Q: The target is an ABM domain-containing protein from Xylariomycetidae.

Target sequence: MSGNLALTAVITLKAGKEKRFFELFQNCADYTTKNEPFVLIYELSQAGPEQGGKLTDVVVREVYENQAGFEKHMASGPVKAMIEAMGKEDLVESSRIVWQQPPKIGFSSRL

Starting nanobody: QVQLVESGGGSVQAGGSLRLSCAASGTPFDYYTFGWFRQAPGKEREGVAALSAVKDKTYYADSVKGRFTVSLDNAKNTVYLQMNSLKPEDTALYYCAAVLFFVPRPLSADEYDYWGQGTQVTVSA

Structure prediction before any mutation:
Amino acid sequence: MSGNLALTAVITLKAGKEKRFFELFQNCADYTTKNEPFVLIYELSQAGPEQGGKLTDVVVREVYENQAGFEKHMASGPVKAMIEAMGKEDLVESSRIVWQQPPKIGFSSRL
Amino acid sequence: QVQLVESGGGSVQAGGSLRLSCAASGTPFDYYTFGWFRQAPGKEREGVAALSAVKDKTYYADSVKGRFTVSLDNAKNTVYLQMNSLKPEDTALYYCAAVLFFVPRPLSADEYDYWGQGTQVTVSA
């Protein structure tokens, strides 16, 4: 009920569209950093080629204080621009989003 | 999160038409892929039609092509399934489903995160 809203997504980008997607995601991250303290984690990592990953695969991790924070973020100008570009410019082949319960096993960091 | 409520089911004779509605809330509505699925008694749930709002693209099972049309009304946050030339084989519980953004197999139930409770369609001979 209460607690943070968390997701992990694997996104497969169209070949040749990586730079454009990263530009749009960077705009969202910059906006979030400045304006959205209710966004607790907002990061994108590309799959590691030395680990057998494809550079068109990216992993996104996002954590929000609550559902209302997520909704505010999704309504923001940079997110609207990214979603519009994803459709019009055909940036993404597919995505798989996992909405997460609070973690129960293991630990988050030793760093 | 997204909540989905279907309506418009009912009974009709073969050759008739029905329009199902799926009202969505908790959106941005236009970021989602919506799917229509059906399940007859004793059968597996199967994909009927889907619409990607972001790509403005529709998908249909071969069994319904030319007879069913999926559409979107952004102003009403509602997805429709227009079903024409209905056959007794179309009798089933019809579900609306939604998932954020894009999926590789829009007619596969495994791709969808949010589901309505269903509306019954019965087509008599």

A: All the structures and binding outcomes here come from computation, and none has been measured.

Q: Numbering sequentially along each chain, the first candidate gives the binder P28V, V54Y and D113L. How does it fare?

A: It underperforms the start badly in silico, with no reliable binding pose. In the start, P28 in CDR1 rests on the target's M74, V54 in CDR2 grazes I83, M86 and G87, and D113 in CDR3 brushes I97 and W99. Tyrosine may be too bulky beside that helix, but no substitution is isolated.

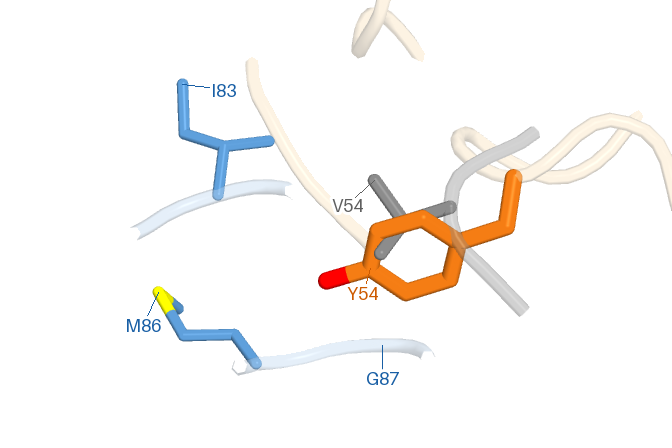
V54Y is shown near the target's I83, M86 and G87, with the old side chain gray, the new one orange and target residues blue. Only one of the repeated predictions is pictured each time, with dashes for its possible hydrogen bonds; the description keeps to bonds found in a majority of the models.

Q: What does Y31D do alone?

A: Predicted affinity is far lower, and the binder finds no convincing placement. Y31 in CDR1 hydrogen-bonds to the backbone of the target's M74 and packs against M74 and I83. Aspartate probably lacks the reach for that bond, and would put a charge against nonpolar side chains.

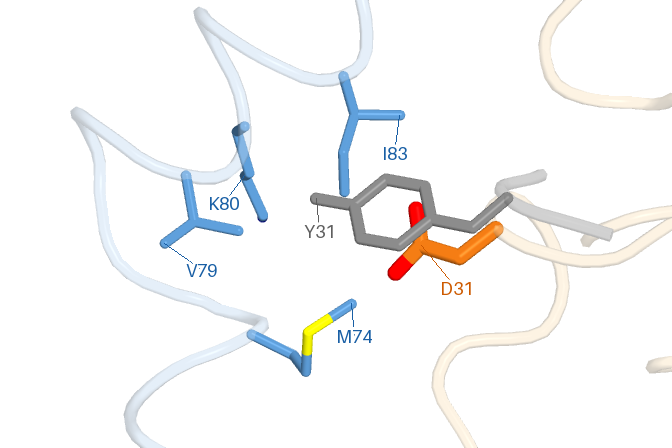
Y31D is shown with the target's M74, V79, K80 and I83.

Q: And L100F, F102L and Y114R, all in CDR3?

A: The candidate ranks about level with the start, which is kept. F100 spreads from the target's I97 onto F70, M74 and W99, and the binder's F101 picks up S95. L102 retains V92 and the main-chain hydrogen bonds with S95 but loses M86 and S94, while R114 gives up a faint touch on W99. Gains and losses may cancel.

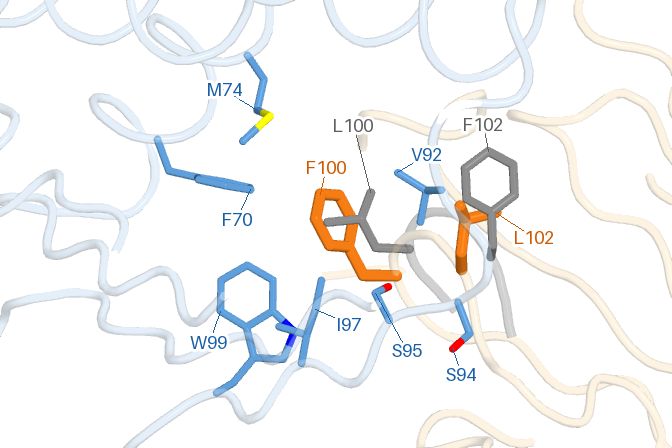
F102L and L100F appear among the target's F70, M74, V92, S94, S95, I97 and W99.

Q: What about V54G, F102Y and Y114R?

A: Binding is predicted to be much weaker, and no pose can be trusted. Glycine removes the side chain near the target's I83, and tyrosine adds a hydroxyl to a ring lying against M86, V92 and S94. Either could be costly. Y114R seems a less likely cause, since the previous candidate tolerates it.

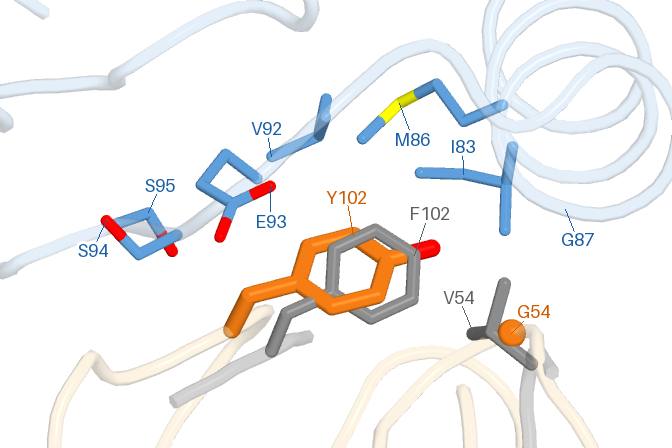
F102Y and V54G are drawn with the target's I83, M86, G87 and V92 to S95.

Q: How does P28L compare?

A: It outperforms the start in silico and becomes the best design so far. Proline touches only the target's M74, whereas leucine reaches F70 as well. The longer side chain plausibly covers more of this helix's nonpolar face.

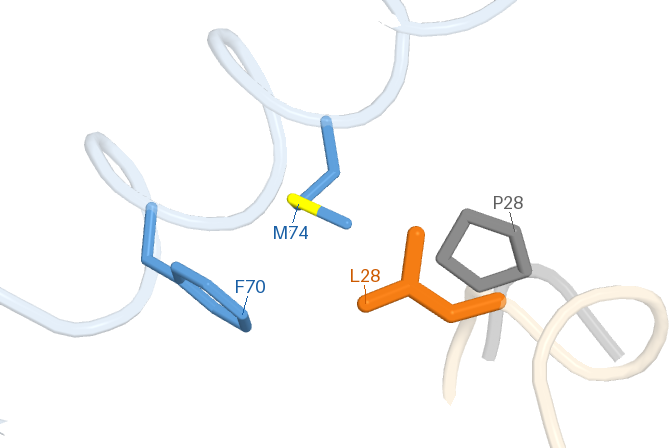
P28L is shown beside the target's F70 and M74.

Q: With L28 in place, what comes of D30S, R105N and S108R?

A: Predicted affinity is essentially unchanged, so they are not kept. None of these binder positions, one in CDR1 and the others in CDR3, holds a lasting contact before or after, which may be why even changes of charge matter little.

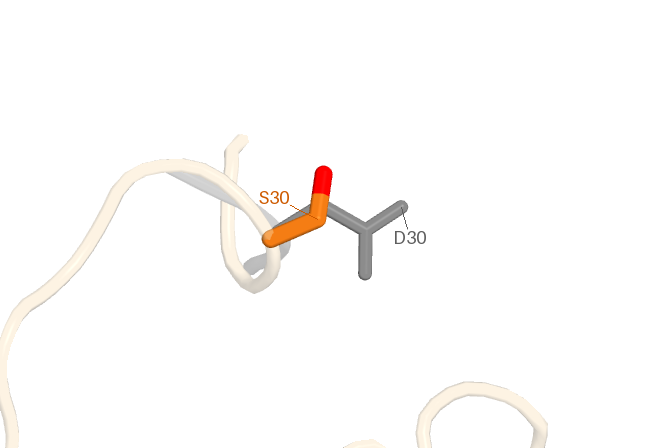
D30S is shown, with no target residue near enough to draw.

Q: And V54F, V103N and E111Q?

A: This candidate ranks far below the best design so far and has no dependable pose. V54 now packs against the target's I83, while in CDR3, V103 skims S94 and S95 and E111 makes no stable contact. A second aromatic at binder position 54 suggests limited room there, though again it comes with other substitutions.

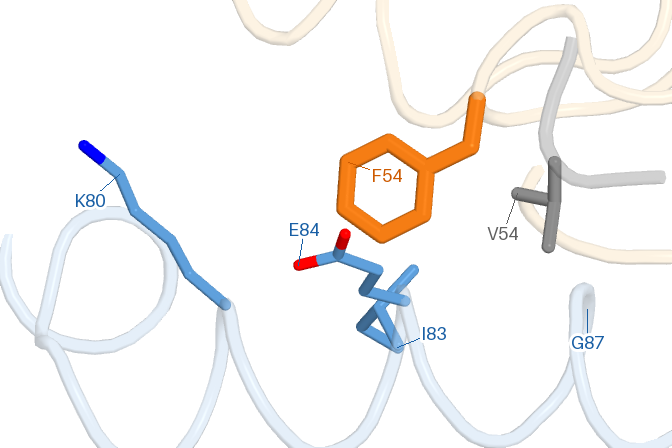
V54F appears with the target's K80, I83, E84 and G87.

Q: What does L100M do?

A: It is computed to be about neutral, and leucine stays. Methionine keeps the contact with the target's I97 and extends to W99. This strand seems to accept various hydrophobic partners without rewarding the extra reach.

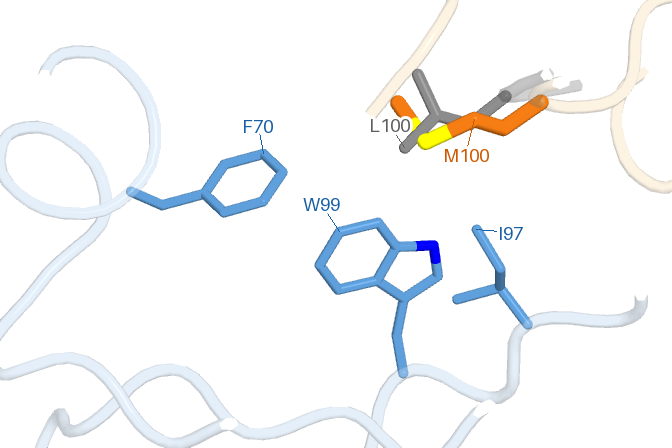
L100M is shown with the target's F70, I97 and W99.

Q: How about Y31F, F101T and D113L?

A: The set is computed to be highly unfavorable, leaving no credible complex. F31 lacks the hydroxyl for a bond to the backbone of the target's M74. Threonine replaces the F101 ring that spans M74, I83 and I97, and D113L alters a residue lightly touching I97 and W99. The first two are the likelier causes, but their effects cannot be separated.

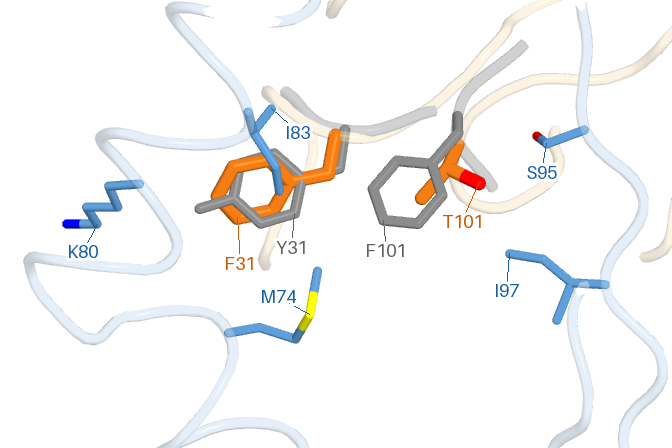
Y31F and F101T are drawn with the target's M74, K80, I83, S95 and I97.

Q: What happens with P104S?

A: The ranking hardly moves, and proline is retained. In CDR3, P104 packs against the target's S94, and serine hydrogen-bonds to it instead. A small polar partner apparently accepts either kind of contact.

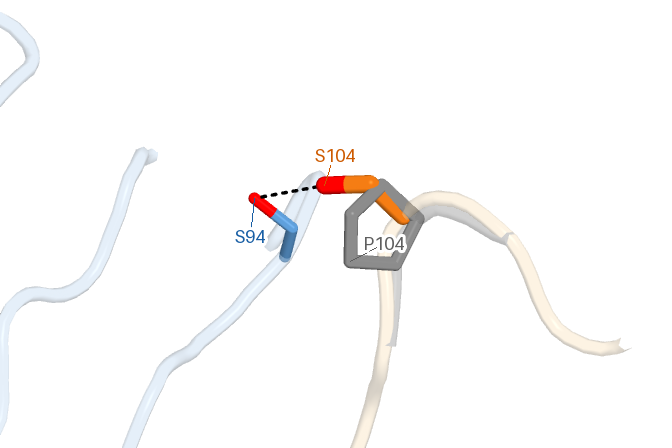
P104S is shown next to the target's S94.

Q: And V54I, V103P and S108R together?

A: The candidate is predicted to bind more tightly and is now the best design so far. I54 sits on the target's I83 as valine does, P103 still only grazes S94 and S95, and R108 makes no steady contact. The binder's L100 gains W99. Isoleucine may fit more snugly, or proline may stiffen CDR3, but the contacts do not single out a cause.

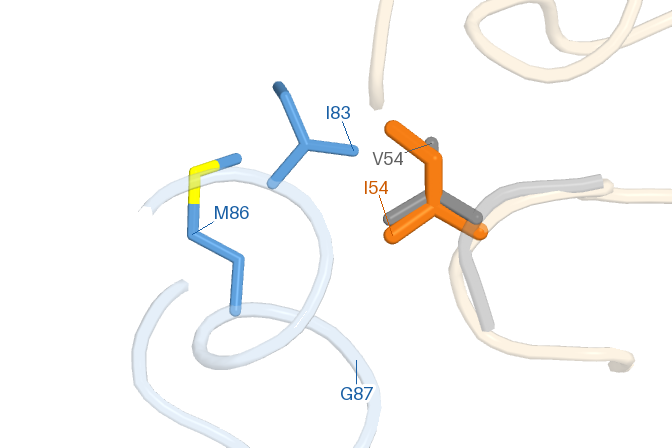
V54I appears with the target's I83, M86 and G87.

Q: From that design, what does F101Q do?

A: Predicted affinity is lower. Glutamine keeps the target's I97 but loses M74 and I83. The binder's L100 also lets go of W99, although F102 gains packing on S95. The phenyl ring seems to bridge the target's helices and strand in a way that a polar amide cannot.

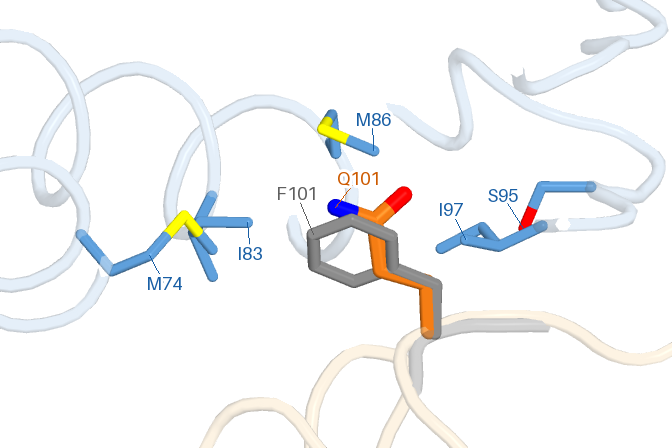
F101Q is shown among the target's M74, I83, M86, S95 and I97.

Q: What about Y31M, L100F and F102A?

A: They underperform by a wide margin in silico, with no settled pose. Methionine cannot reproduce Y31's hydrogen bond to the target's M74, and alanine removes the ring covering M86, V92 and S94. L100F, over I97 and W99, is tolerated in an earlier candidate, so suspicion falls mainly on the other two.

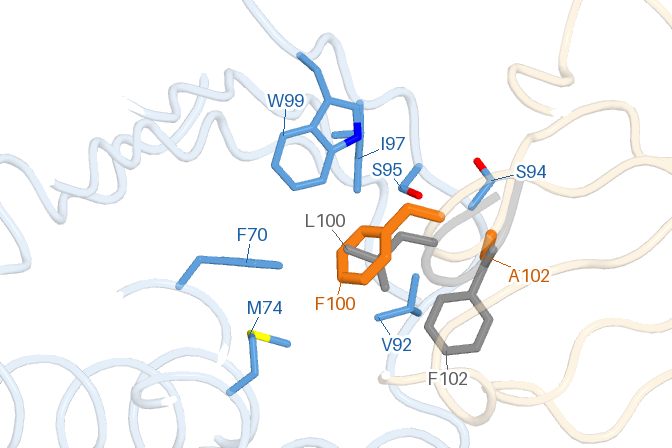
F102A and L100F are drawn with the target's F70, M74, V92, S94, S95, I97 and W99.

Q: And Y31R, I54V and D110W?

A: This one ranks lower than the best design so far. R31 preserves the bond to the backbone of the target's M74 and the packing on I83, but no longer packs against M74. V54 still meets I83, and W110 in CDR3 loses aspartate's slight touch on R96. A long hydrogen-bond donor may partly replace tyrosine, though any of the three could contribute to the drop.

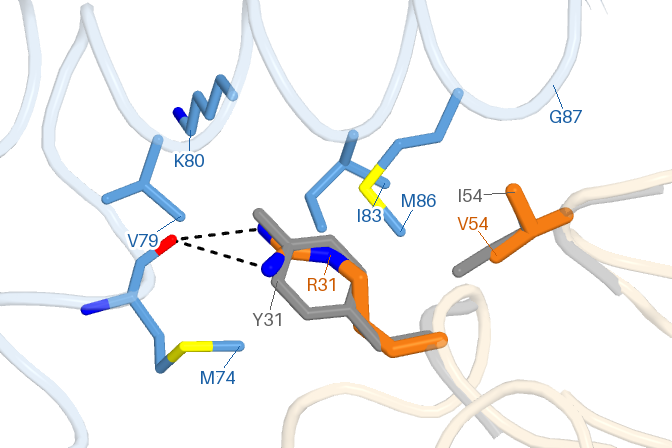
Y31R and I54V appear with the target's M74, V79, K80, I83, M86 and G87.

Q: How do T27Y, K55I and D113W fare?

A: Much weaker binding is predicted, and the binder's placement becomes uncertain. In the best design so far, T27 in CDR1 packs against and hydrogen-bonds to the target's E71, K55 in CDR2 bonds to the backbone of V92 and E93, and D113 bonds to W99. All three polar residues give way to bulky or nonpolar ones, so the cost may be shared.

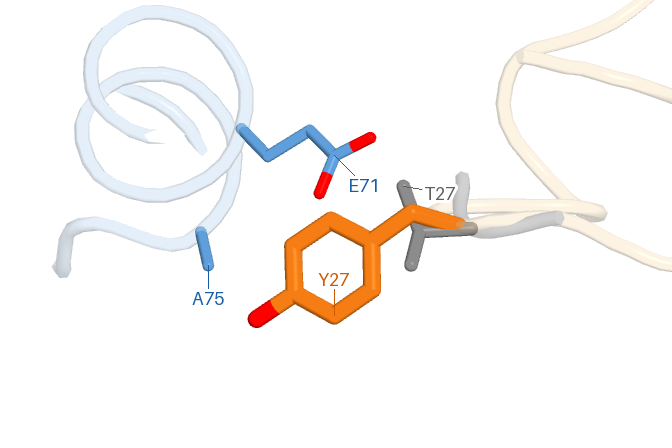
T27Y is shown near the target's E71 and A75.

Q: What does K55L do by itself?

A: It is computed to be strongly unfavorable. Leucine loses lysine's hydrogen bonds to the backbone of the target's V92 and E93 and makes no lasting contact in return. Those carbonyl oxygens presumably favor a charged donor, which could also explain much of the result with K55I.

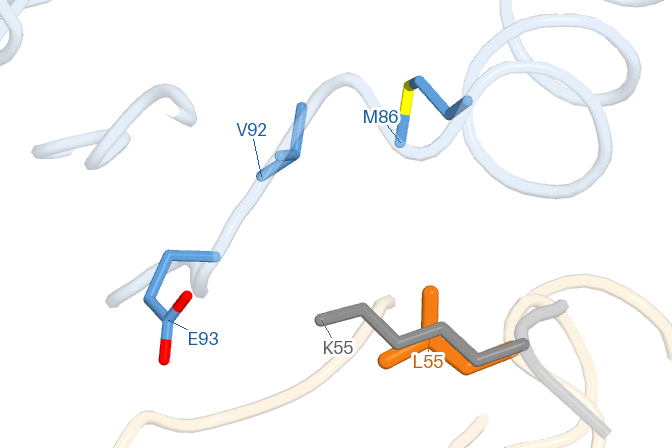
K55L is drawn with the target's M86, V92 and E93.

Q: And D30S, F34Y and S52N?

A: The candidate ranks higher and takes over as the best design so far. Positions 30 and 34 in CDR1 and 52 in CDR2 make no steady target contact before or after. However, the binder's K55 trades its bonds to the V92 and E93 backbone for a salt bridge with the target's D90. The benefit may be indirect, through loop positioning, and cannot be assigned to one substitution.

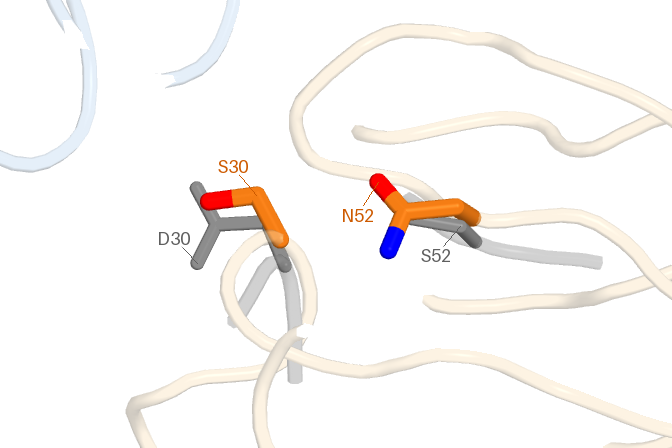
D30S and S52N are shown, with no target residue close enough to draw.

Q: Building on that, what about F102N?

A: It is predicted to bind more weakly. Asparagine keeps the main-chain bonds with the target's S95 and the packing on S94, and adds a hydrogen bond to the E93 backbone, but it loses M86 and V92. The new bond apparently does not repay the lost hydrophobic contact.

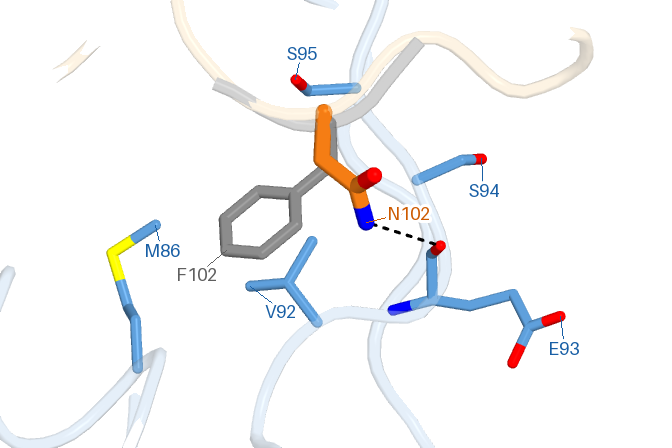
F102N appears with the target's M86, V92, E93, S94 and S95.

Q: What comes of Y34F, L100M and D110E?

A: Predicted affinity stays about the same, and they are not adopted. M100 adds the target's F70 to the I97 contact, while binder positions 34 and 110 remain without stable partners. Reverting position 34 at no evident cost hints that its hydroxyl matters little.

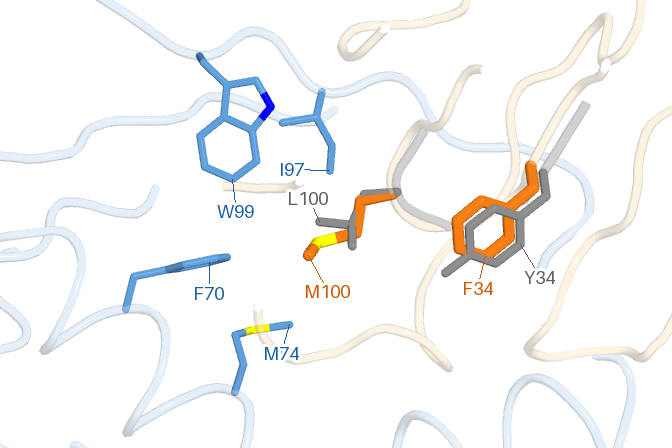
L100M and Y34F are shown with the target's F70, M74, I97 and W99.

Q: Which design is best overall?

A: The one carrying P28L, D30S, F34Y, S52N, V54I, V103P and S108R. It ranks far above the start, and its interface is predicted with confidence.

Final sequence: QVQLVESGGGSVQAGGSLRLSCAASGTLFSYYTYGWFRQAPGKEREGVAALNAIKDKTYYADSVKGRFTVSLDNAKNTVYLQMNSLKPEDTALYYCAAVLFFPPRPLRADEYDYWGQGTQVTVSA

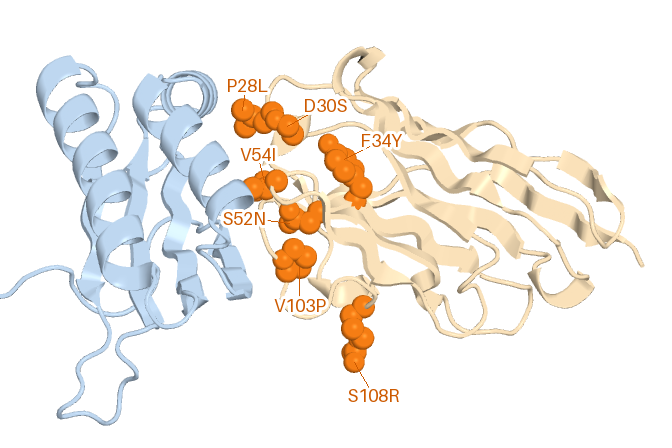
The whole final complex shows the target in pale blue, the binder in pale orange and side chains differing from the start as orange spheres.

Q: What does this target want from a binder?

A: The predictions favor hydrophobic coverage of the target's M74, I83, M86, V92 and I97, supported by well-placed polar bonds. The binder's Y31 offers both a ring and a donor to the M74 backbone. F101 bridges M74, I83 and I97, while F102 covers M86 and V92 and pairs its main chain with the S95 strand. Leucine at 102 is tolerated alongside other substitutions.

At the edges, they favor leucine over proline at binder position 28, against M74, and a branched aliphatic residue at 54, against I83. Lysine is preferred at 55, where it ends up paired with the target's D90 despite the nearby like charge of K14. Position 100 accepts leucine, methionine or phenylalanine, and 104 takes proline or serine.

The predictions argue against aspartate at binder position 31, polar replacements at 101 or 102, and a nonpolar residue at 55. Aromatics or glycine at 54 also look risky, although they appear only in combinations. Extra contacts alone do not reliably raise predicted affinity.